# Design review: a minibinder against a Campylobacter HicB antitoxin

The target is a HicB family antitoxin from a type II toxin-antitoxin system of Campylobacter sp.

Target sequence, possibly a single domain: MKDLAYYMSLPYEIKVKKLSKEEGGGFGAQMPIFEPFALFFGQGESEAEAIEDLWQAFAAHVEDALKHGDFIPEPTKPLSKNYAIAMKTNIMEQIDKEASRLGISRSALIAVGIQDYIKRNSI

Starting binder: MRLVKVSHVRLPPDADEVDVDEIIEDLRRRFRRQLAEILDDDVEPRRLGDNRYLFDNGVRLEYRRVRNGAIFRFYRE

Structure prediction before any mutation:
């Protein structure tokens, strides 16, 4: 079962920037992979403080998402290649519609769906 | 109803109430493109209940207080 500790261990990319005076100054931090799904950020007087604040916001988000059964994106590092497949148009249209609804790529949805099928059909 | 976005906002520990208008404007400053996907610049909230709001474009907001802020959940339909 994937819990908070599982997600806290994953290598999410963090983007840190110096904030303008209008943004409140100091530093801000965020995780770009979450942009289609969630808006949370960390802020602090230093980059380190902003990152620590970000992890607290991330933990709160993950806890809420787990409680509601919401999708939580995971960073991936596997090598990827382009593959060509023949697929019925109506099936691909269903995949594209669902991917758009979730805010992820066609490839990401296909991978998640197949991994889920494989998991359900293993002992 | 369909969940379209979740936002985590910080509130002062001693805040008595959640100023939804101010929070939405702060989110527009920080996440302009992402928030525009669900709320155009001129869309205003109208309160439906204690922690529930309806925007002019039909988006619904439910929020709850958490230790250092609030979690805003946006729904469509």
């Amino acid at each position: 079962m994937k819990d908070l500790a599982y997600y806290m261990s994953l290598p999410y990319e963090i983007k840190v920037k110096k904030l303008s005076k209008e943004e409140g100054g100091g530093f801000g931090a965020q995780m770009p992979i979450f942009e289609p799904f969630a808006l949370f950020f960390g802020q602090g007087e230093s980059e380190a403080e902003a990152i620590e604040d970000l992890w607290q916001a991330f933990a709160a988000h993950v806890e809420d998402a787990l409680k509601h059964g919401d999708f939580i994106p995971e960073p991936t590092k596997p090598l990827s290649k382009n593959y060509a497949i023949a697929m019925k148009t109506n099936i691909m249209e269903q995949i594209d519609k669902e991917a758009s609804r979730l805010g992820i790529s066609r490839s990401a949805l296909i991978a998640v769906g197949i991994q889920d099928y494989i998991k359900r059909n293993s002992i | 109803m369909r969940l379209v976005k979740v936002s985590h906002v910080r509130l002062p520990p001693d805040a008595d109430e959640v100023d939804v208008d101010e929070i939405i404007e702060d989110l527009r400053r920080r996440f302009r493109r992402q928030l525009a996907e669900i709320l155009d610049d001129d869309v205003e909230p109208r309160r439906l209940g204690d922690n529930r709001y309806l925007f002019d474009n039909g988006v619904r907001l439910e929020y709850r207080r958490v230790r250092n802020g609030a979690i805003f959940r946006f729904y469509r339909e």

All structures and outcomes here are computed predictions, unconfirmed by experiment.

## The binder's first strand and the F31 loop

The first variant makes R10G in the binder's first strand, where R10 forms a salt bridge with target D53 and hydrogen-bonds to its backbone. Against the starting binder, R10G is at a disadvantage in predicted binding, so the start remains the working design. The variant cannot be placed reliably on the target. Glycine removes the positive charge and makes the strand more flexible, and either could contribute.

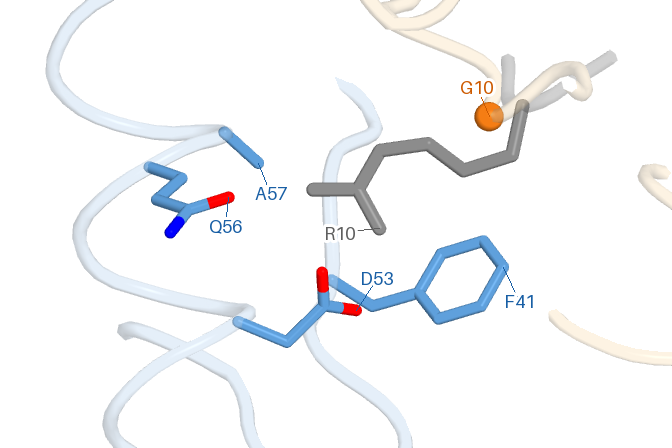
R10G beside target F41, D53, Q56 and A57, with the old side chain in gray, the new in orange and target residues in blue. Only one of the repeated predictions is pictured each time, with dashes for its possible hydrogen bonds; the discussion ignores those that don't recur across predictions.

S7A changes a serine on the same strand that hydrogen-bonds to the backbone of target L39. For this mutation, predicted binding improves greatly, and the variant becomes the working design. A7 rests against L39, while hydrogen bonds from binder R10 to target D53 and from binder R30 to target Q43 disappear. A methyl group probably suits the leucine's surroundings better than a hydroxyl, which is costly to strip of water.

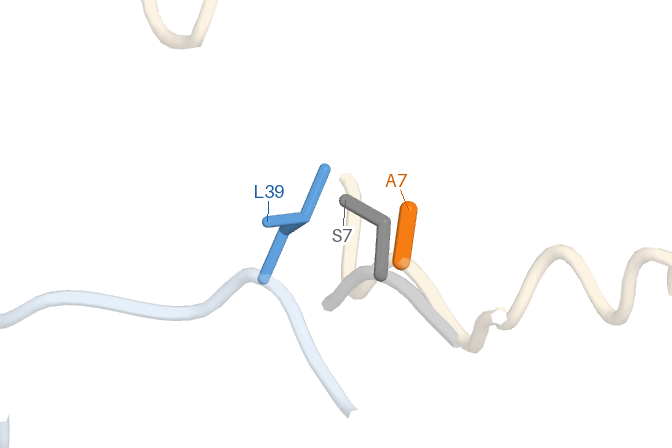
S7A beside target L39.

K5F, V6F and H8R come together. Binder K5 hydrogen-bonds to the backbone of target E35 and P36 and lies along P36, F37 and L39. Binder V6 pairs its backbone with target F37 and L39 and touches H61. Binder H8 also pairs with target L39, contacts F40 and A60, and hydrogen-bonds to H61. The variant shows a large loss in predicted affinity and is dropped. No dependable bound arrangement emerges. Two bulky rings and a long charged side chain may disrupt the strand pairing, though their effects cannot be separated.

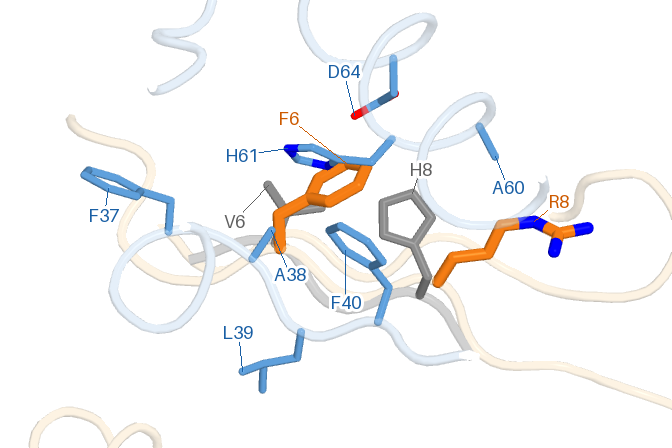
V6F and H8R overlaid on the earlier design's pose, with target F37, A38, L39, F40, A60, H61 and D64.

K5W alone replaces the lysine that runs along the target loop from E35 to L39. With K5W, predicted binding holds steady, and the working design keeps lysine. W5 retains the hydrogen bond to the backbone of target E35 and covers F37, A38 and L39, while binder R30 and Q34 lose touch with target F41 and L39, respectively. Position 5 apparently accepts a large ring and does not require a charge.

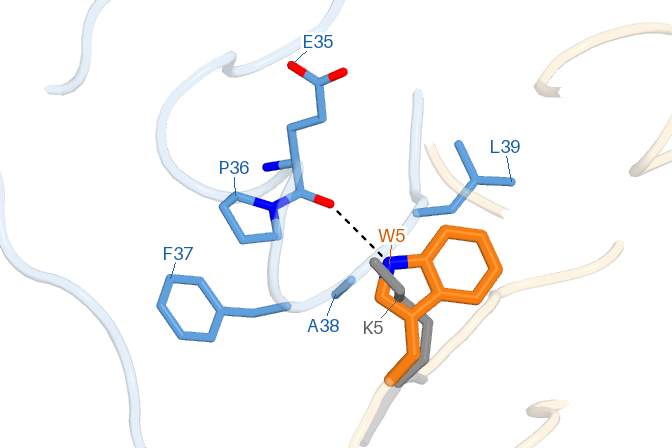
K5W along target E35, P36, F37, A38 and L39.

L3F and F31R replace a first-strand leucine that touches target D70 and a loop phenylalanine seated on target L39 and F41. Between this pair and the working design, predicted binding strongly favors the working design. The variant's position on the target is uncertain. Putting a charge against two hydrophobic side chains is a plausible cause, but L3F may share the responsibility.

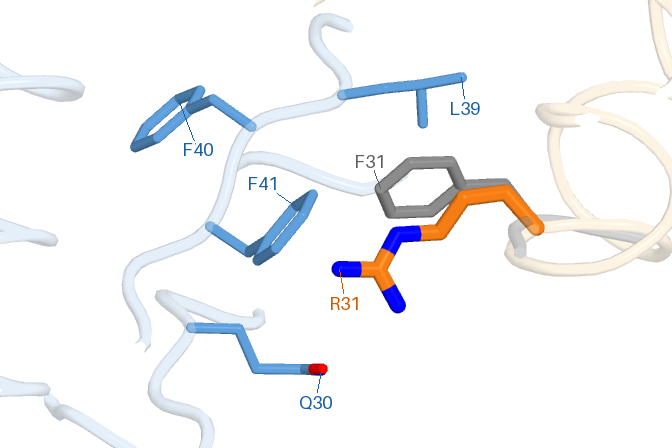
F31R overlaid on the earlier design's pose, with target Q30, L39, F40 and F41.

V6P comes with R10K. Binder V6 pairs with the backbone of target F37 and L39 and touches H61, while binder R10 now hydrogen-bonds to the backbone of target F41 and bridges to D53. As for these mutations, modelled binding improves, and both are carried forward. P6 contacts target A38 and keeps the L39 backbone bond, though without an amide hydrogen it gives up the one to F37. K10 preserves the salt bridge. Binder H8 gains target A57 while losing its F40 contact and H61 hydrogen bond, and binder N68 gains a hydrogen bond to target Q56. Proline may hold the strand in its bound shape, but this variant does not isolate it.

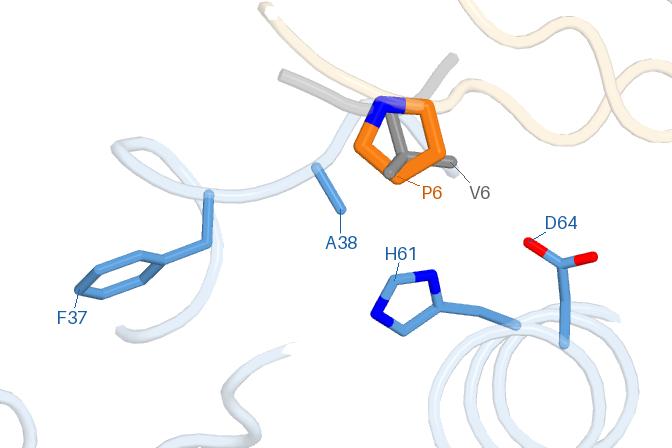
V6P beside target F37, A38, H61 and D64.

## The target loop around L39 and the neighboring helix

F31L and R64Q affect separate patches. Binder F31 covers target L39, F40 and F41, and binder R64, on the fourth strand, forms a salt bridge with target D64 close to the like-charged K67. The variant brings a large predicted affinity loss and is set aside. L31 touches target Q30, L39 and F41 but misses F40, and Q64 finds no lasting partner. Binder H8 also shifts from target A57 and A60 to H61. Losing the ring, the salt bridge or both could account for the result.

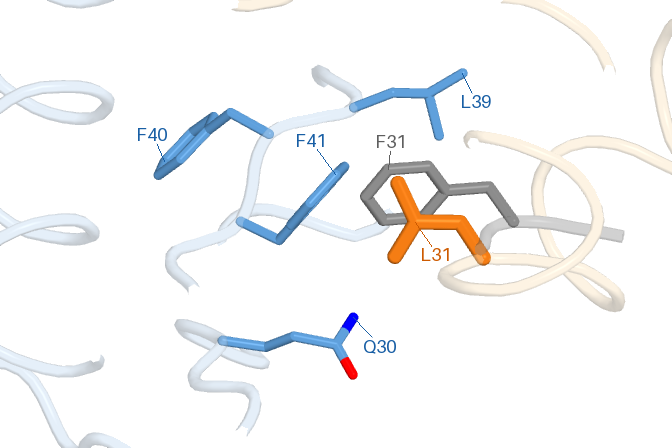
F31L among target Q30, L39, F40 and F41.

The next variant combines H8Y, L35M and E62I. Binder H8 pairs with the backbone of target L39 and lies on A57 and A60. Binder L35, in the second helix, only grazes target L39, and binder E62 has no stable contact. With these three, predicted binding improves, and all enter the working design. Y8 keeps the histidine's partners, M35 settles against target L39, and I62 stays out of contact. Hydrogen bonds from binder K5 to target E35 and from binder N68 to target Q56 are lost. Fuller coverage of the alanines and the leucine may explain the gain, with no single mutation established as its source.

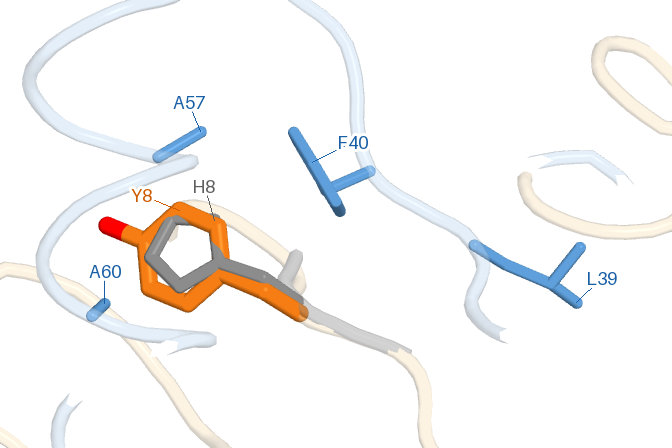
H8Y beside target L39, F40, A57 and A60.

P6K replaces the proline that touches target A38 and pairs with L39. Set against the working design, P6K falls far behind in predicted binding, so proline stays. Yet K6 keeps both interactions, adds a hydrogen bond to target H61, and forms salt bridges with D64 and D70. Next door, binder K5 loses its hold on target F37 and A38. The likely lesson is that added polar contacts from a flexible side chain need not make up for a less well-seated strand.

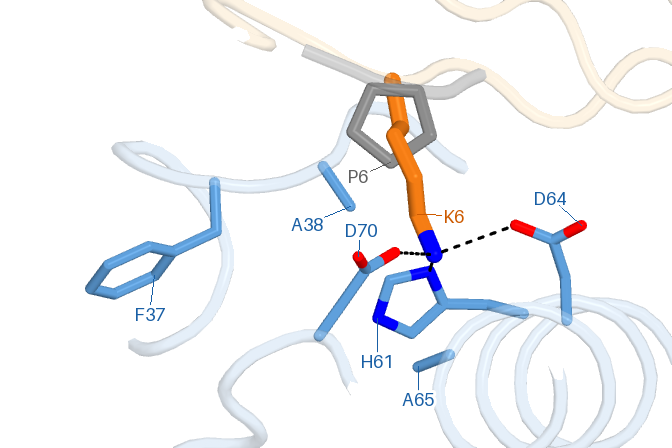
P6K with target F37, A38, H61, D64, A65 and D70.

K5R accompanies two reversions, P6V and I62E. Binder K5 lies on target F37, A38 and L39, binder P6 meets target A38 and L39, and binder I62 has no steady partner. In this case predicted binding suffers, and none is retained. R5 hydrogen-bonds to the backbone of target E35 and P36 and touches P36 and F37, leaving A38 and L39. V6 recovers its backbone bond to target F37 and its H61 contact. The result fits a preference for proline at position 6, although the other mutations could matter too.

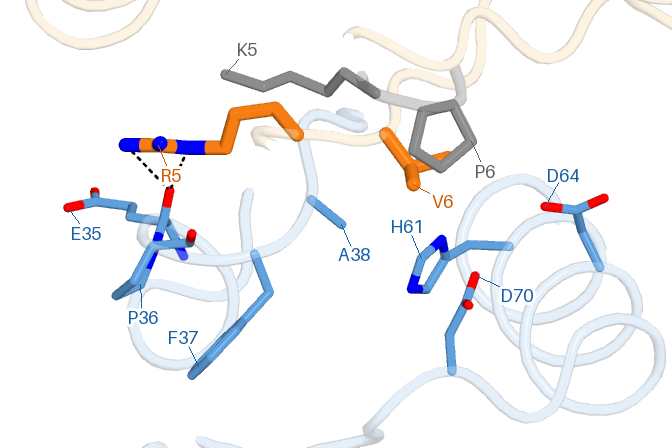
K5R and P6V with target E35, P36, F37, A38, H61, D64 and D70.

## The binder's first helix and strands

E25R and R52E reverse charges in the binder's first helix and third strand, where neither residue has a persistent target contact. The variant comes out at about parity in predicted affinity and is not adopted. Neither new side chain engages the target, which probably explains the indifference.

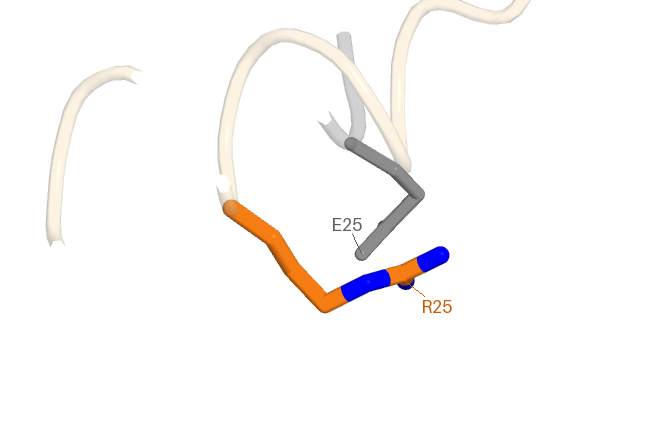
E25R, with no target residue near enough to be drawn.

K5P removes the lysine resting on target F37, A38 and L39. With K5P, predicted binding weakens sharply, and lysine remains. P5 still touches F37 and A38 but not L39. Binder P6 and M35 lose target A38 and L39, respectively, while binder Y8 gains target F40 and binder R67 bridges to target E63. Since tryptophan is tolerated here, the lost charge is an unlikely cause. Consecutive prolines more probably distort the strand.

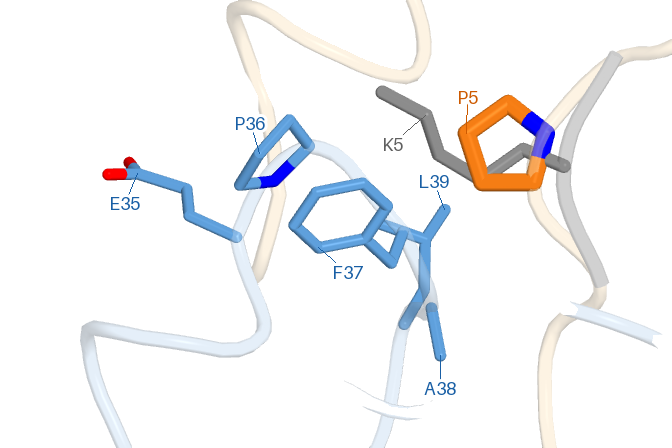
K5P along target E35, P36, F37, A38 and L39.

L3P, A7F and Y75F are made together. Binder A7 sits against target L39, whereas binder L3 and Y75 only brush target D70 and H68, respectively. In the comparison of predicted binding, the working design has a wide advantage and is kept. The variant has no trustworthy placement. Phenylalanine may be too large for the space alanine fills, and proline may disturb the first strand, but neither is tested alone.

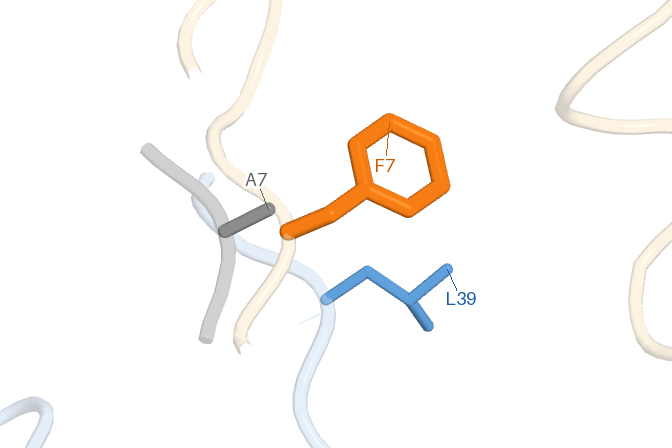
A7F overlaid on the earlier design's pose, beside target L39.

A15V and D26V alter a binder loop and the first helix, at positions with no consistent target contact. For this pair, expected binding improves, and both join the working design. V26 now rests on target F41, V15 remains unengaged, and binder K5 regains a hydrogen bond to the backbone of target P36. Exchanging a carboxylate for a nonpolar group beside an aromatic ring is the most visible explanation, though an indirect effect of A15V is possible.

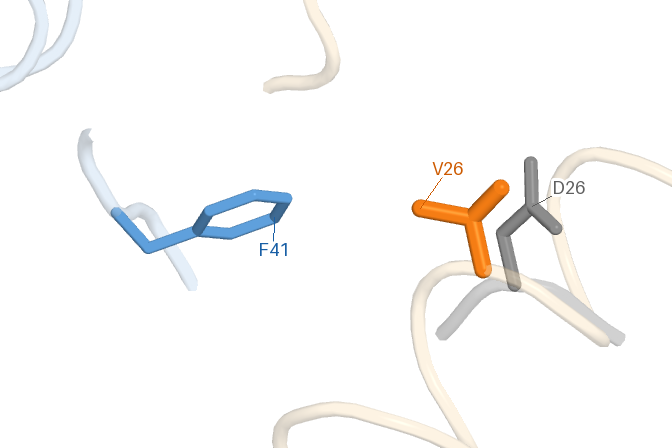
D26V beside target F41.

## The binder's fifth strand and the aromatic contacts

Y8F, F31Y and R73F change three interface residues. Binder Y8 pairs with target L39 and covers A57 and A60, and binder F31 lies on target L39, F40 and F41. Binder R73, on the fifth strand, forms salt bridges with target D64 and D70 and both touches and hydrogen-bonds to H68. The variant gives a steep loss in predicted affinity and is discarded. F8 keeps its partners and adds target F40, and Y31 stays on target L39 and F41 while hydrogen-bonding to the F40 backbone. F73 scarcely reaches target D64. Binder R64 picks up target H68, and binder M35 leaves target L39. The missing salt bridges are the leading suspect, but the two hydroxyl changes cannot be cleared.

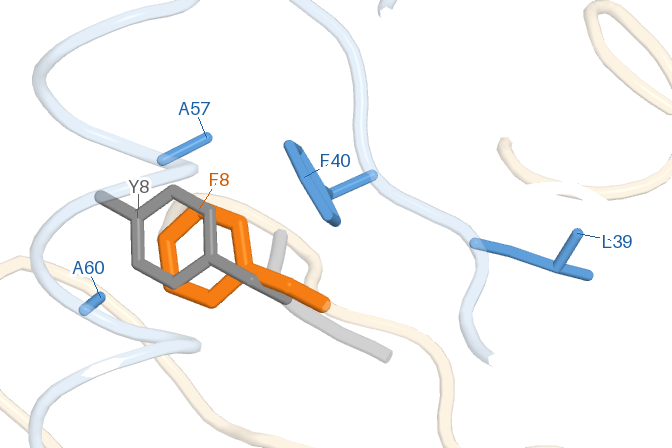
Y8F beside target L39, F40, A57 and A60.

I71H replaces a fifth-strand isoleucine that leans on target A60 and D64. With I71H, modelled binding is essentially unchanged, and isoleucine stays. H71 touches the same residues. New contacts from binder P6, K10 and R64 to target H61, Q56 and K67, respectively, bring no evident benefit. Either side chain seems able to cover this spot.

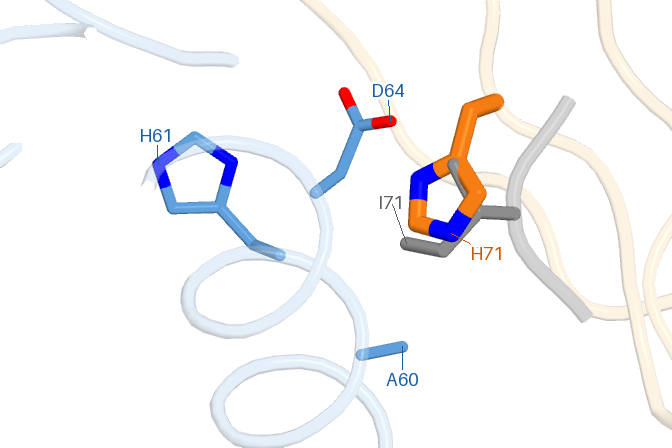
I71H beside target A60, H61 and D64.

## What the target wants from a binder

The best design carries V6P, S7A, H8Y, R10K, A15V, D26V, L35M and E62I. Its predicted binding is far better than that of the start, and its interface is modelled with confidence.

Best design: MRLVKPAYVKLPPDVDEVDVDEIIEVLRRRFRRQMAEILDDDVEPRRLGDNRYLFDNGVRLIYRRVRNGAIFRFYRE

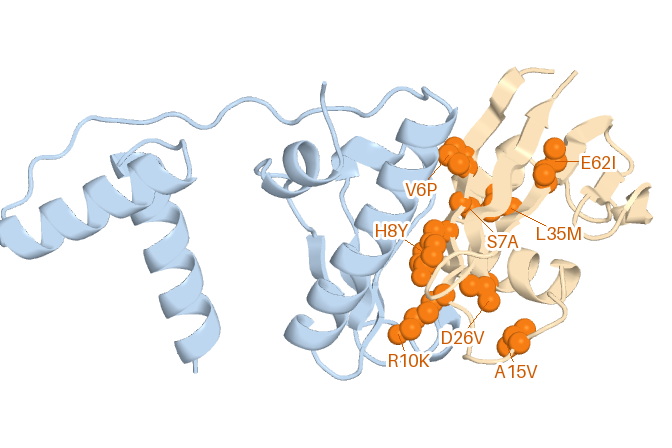
The whole final complex, with the target in pale blue, the binder in pale orange and side chains that differ from the start as orange spheres.

The predictions favor a binder strand that pairs with the backbone of target L39, with proline at position 6, a small nonpolar side chain at 7, and tyrosine at 8 over target A57 and A60. Alanine at 7 is the only gain traced to a single mutation. Binder position 5 accepts lysine or tryptophan along target F37, A38 and L39.

Around that strand, they favor hydrophobic cover for target L39 and F41, supplied by binder V26, F31 and M35. They also favor positive charges facing the target's acids: lysine or arginine at binder position 10 for target D53, and binder R64 and R73 for the target's D64 and D70 patch. Apart from position 10, the evidence for these surrounding sites comes from combined mutations.

The clearest things to avoid in the binder are proline at 5, lysine at 6 and glycine at 10. Bulk at 7 and replacement of F31, R64 or R73 also deserve caution, since each appears only in combinations predicted to bind far worse. Overall, the predictions favor a well-seated strand with close nonpolar packing over extra polar contacts along it.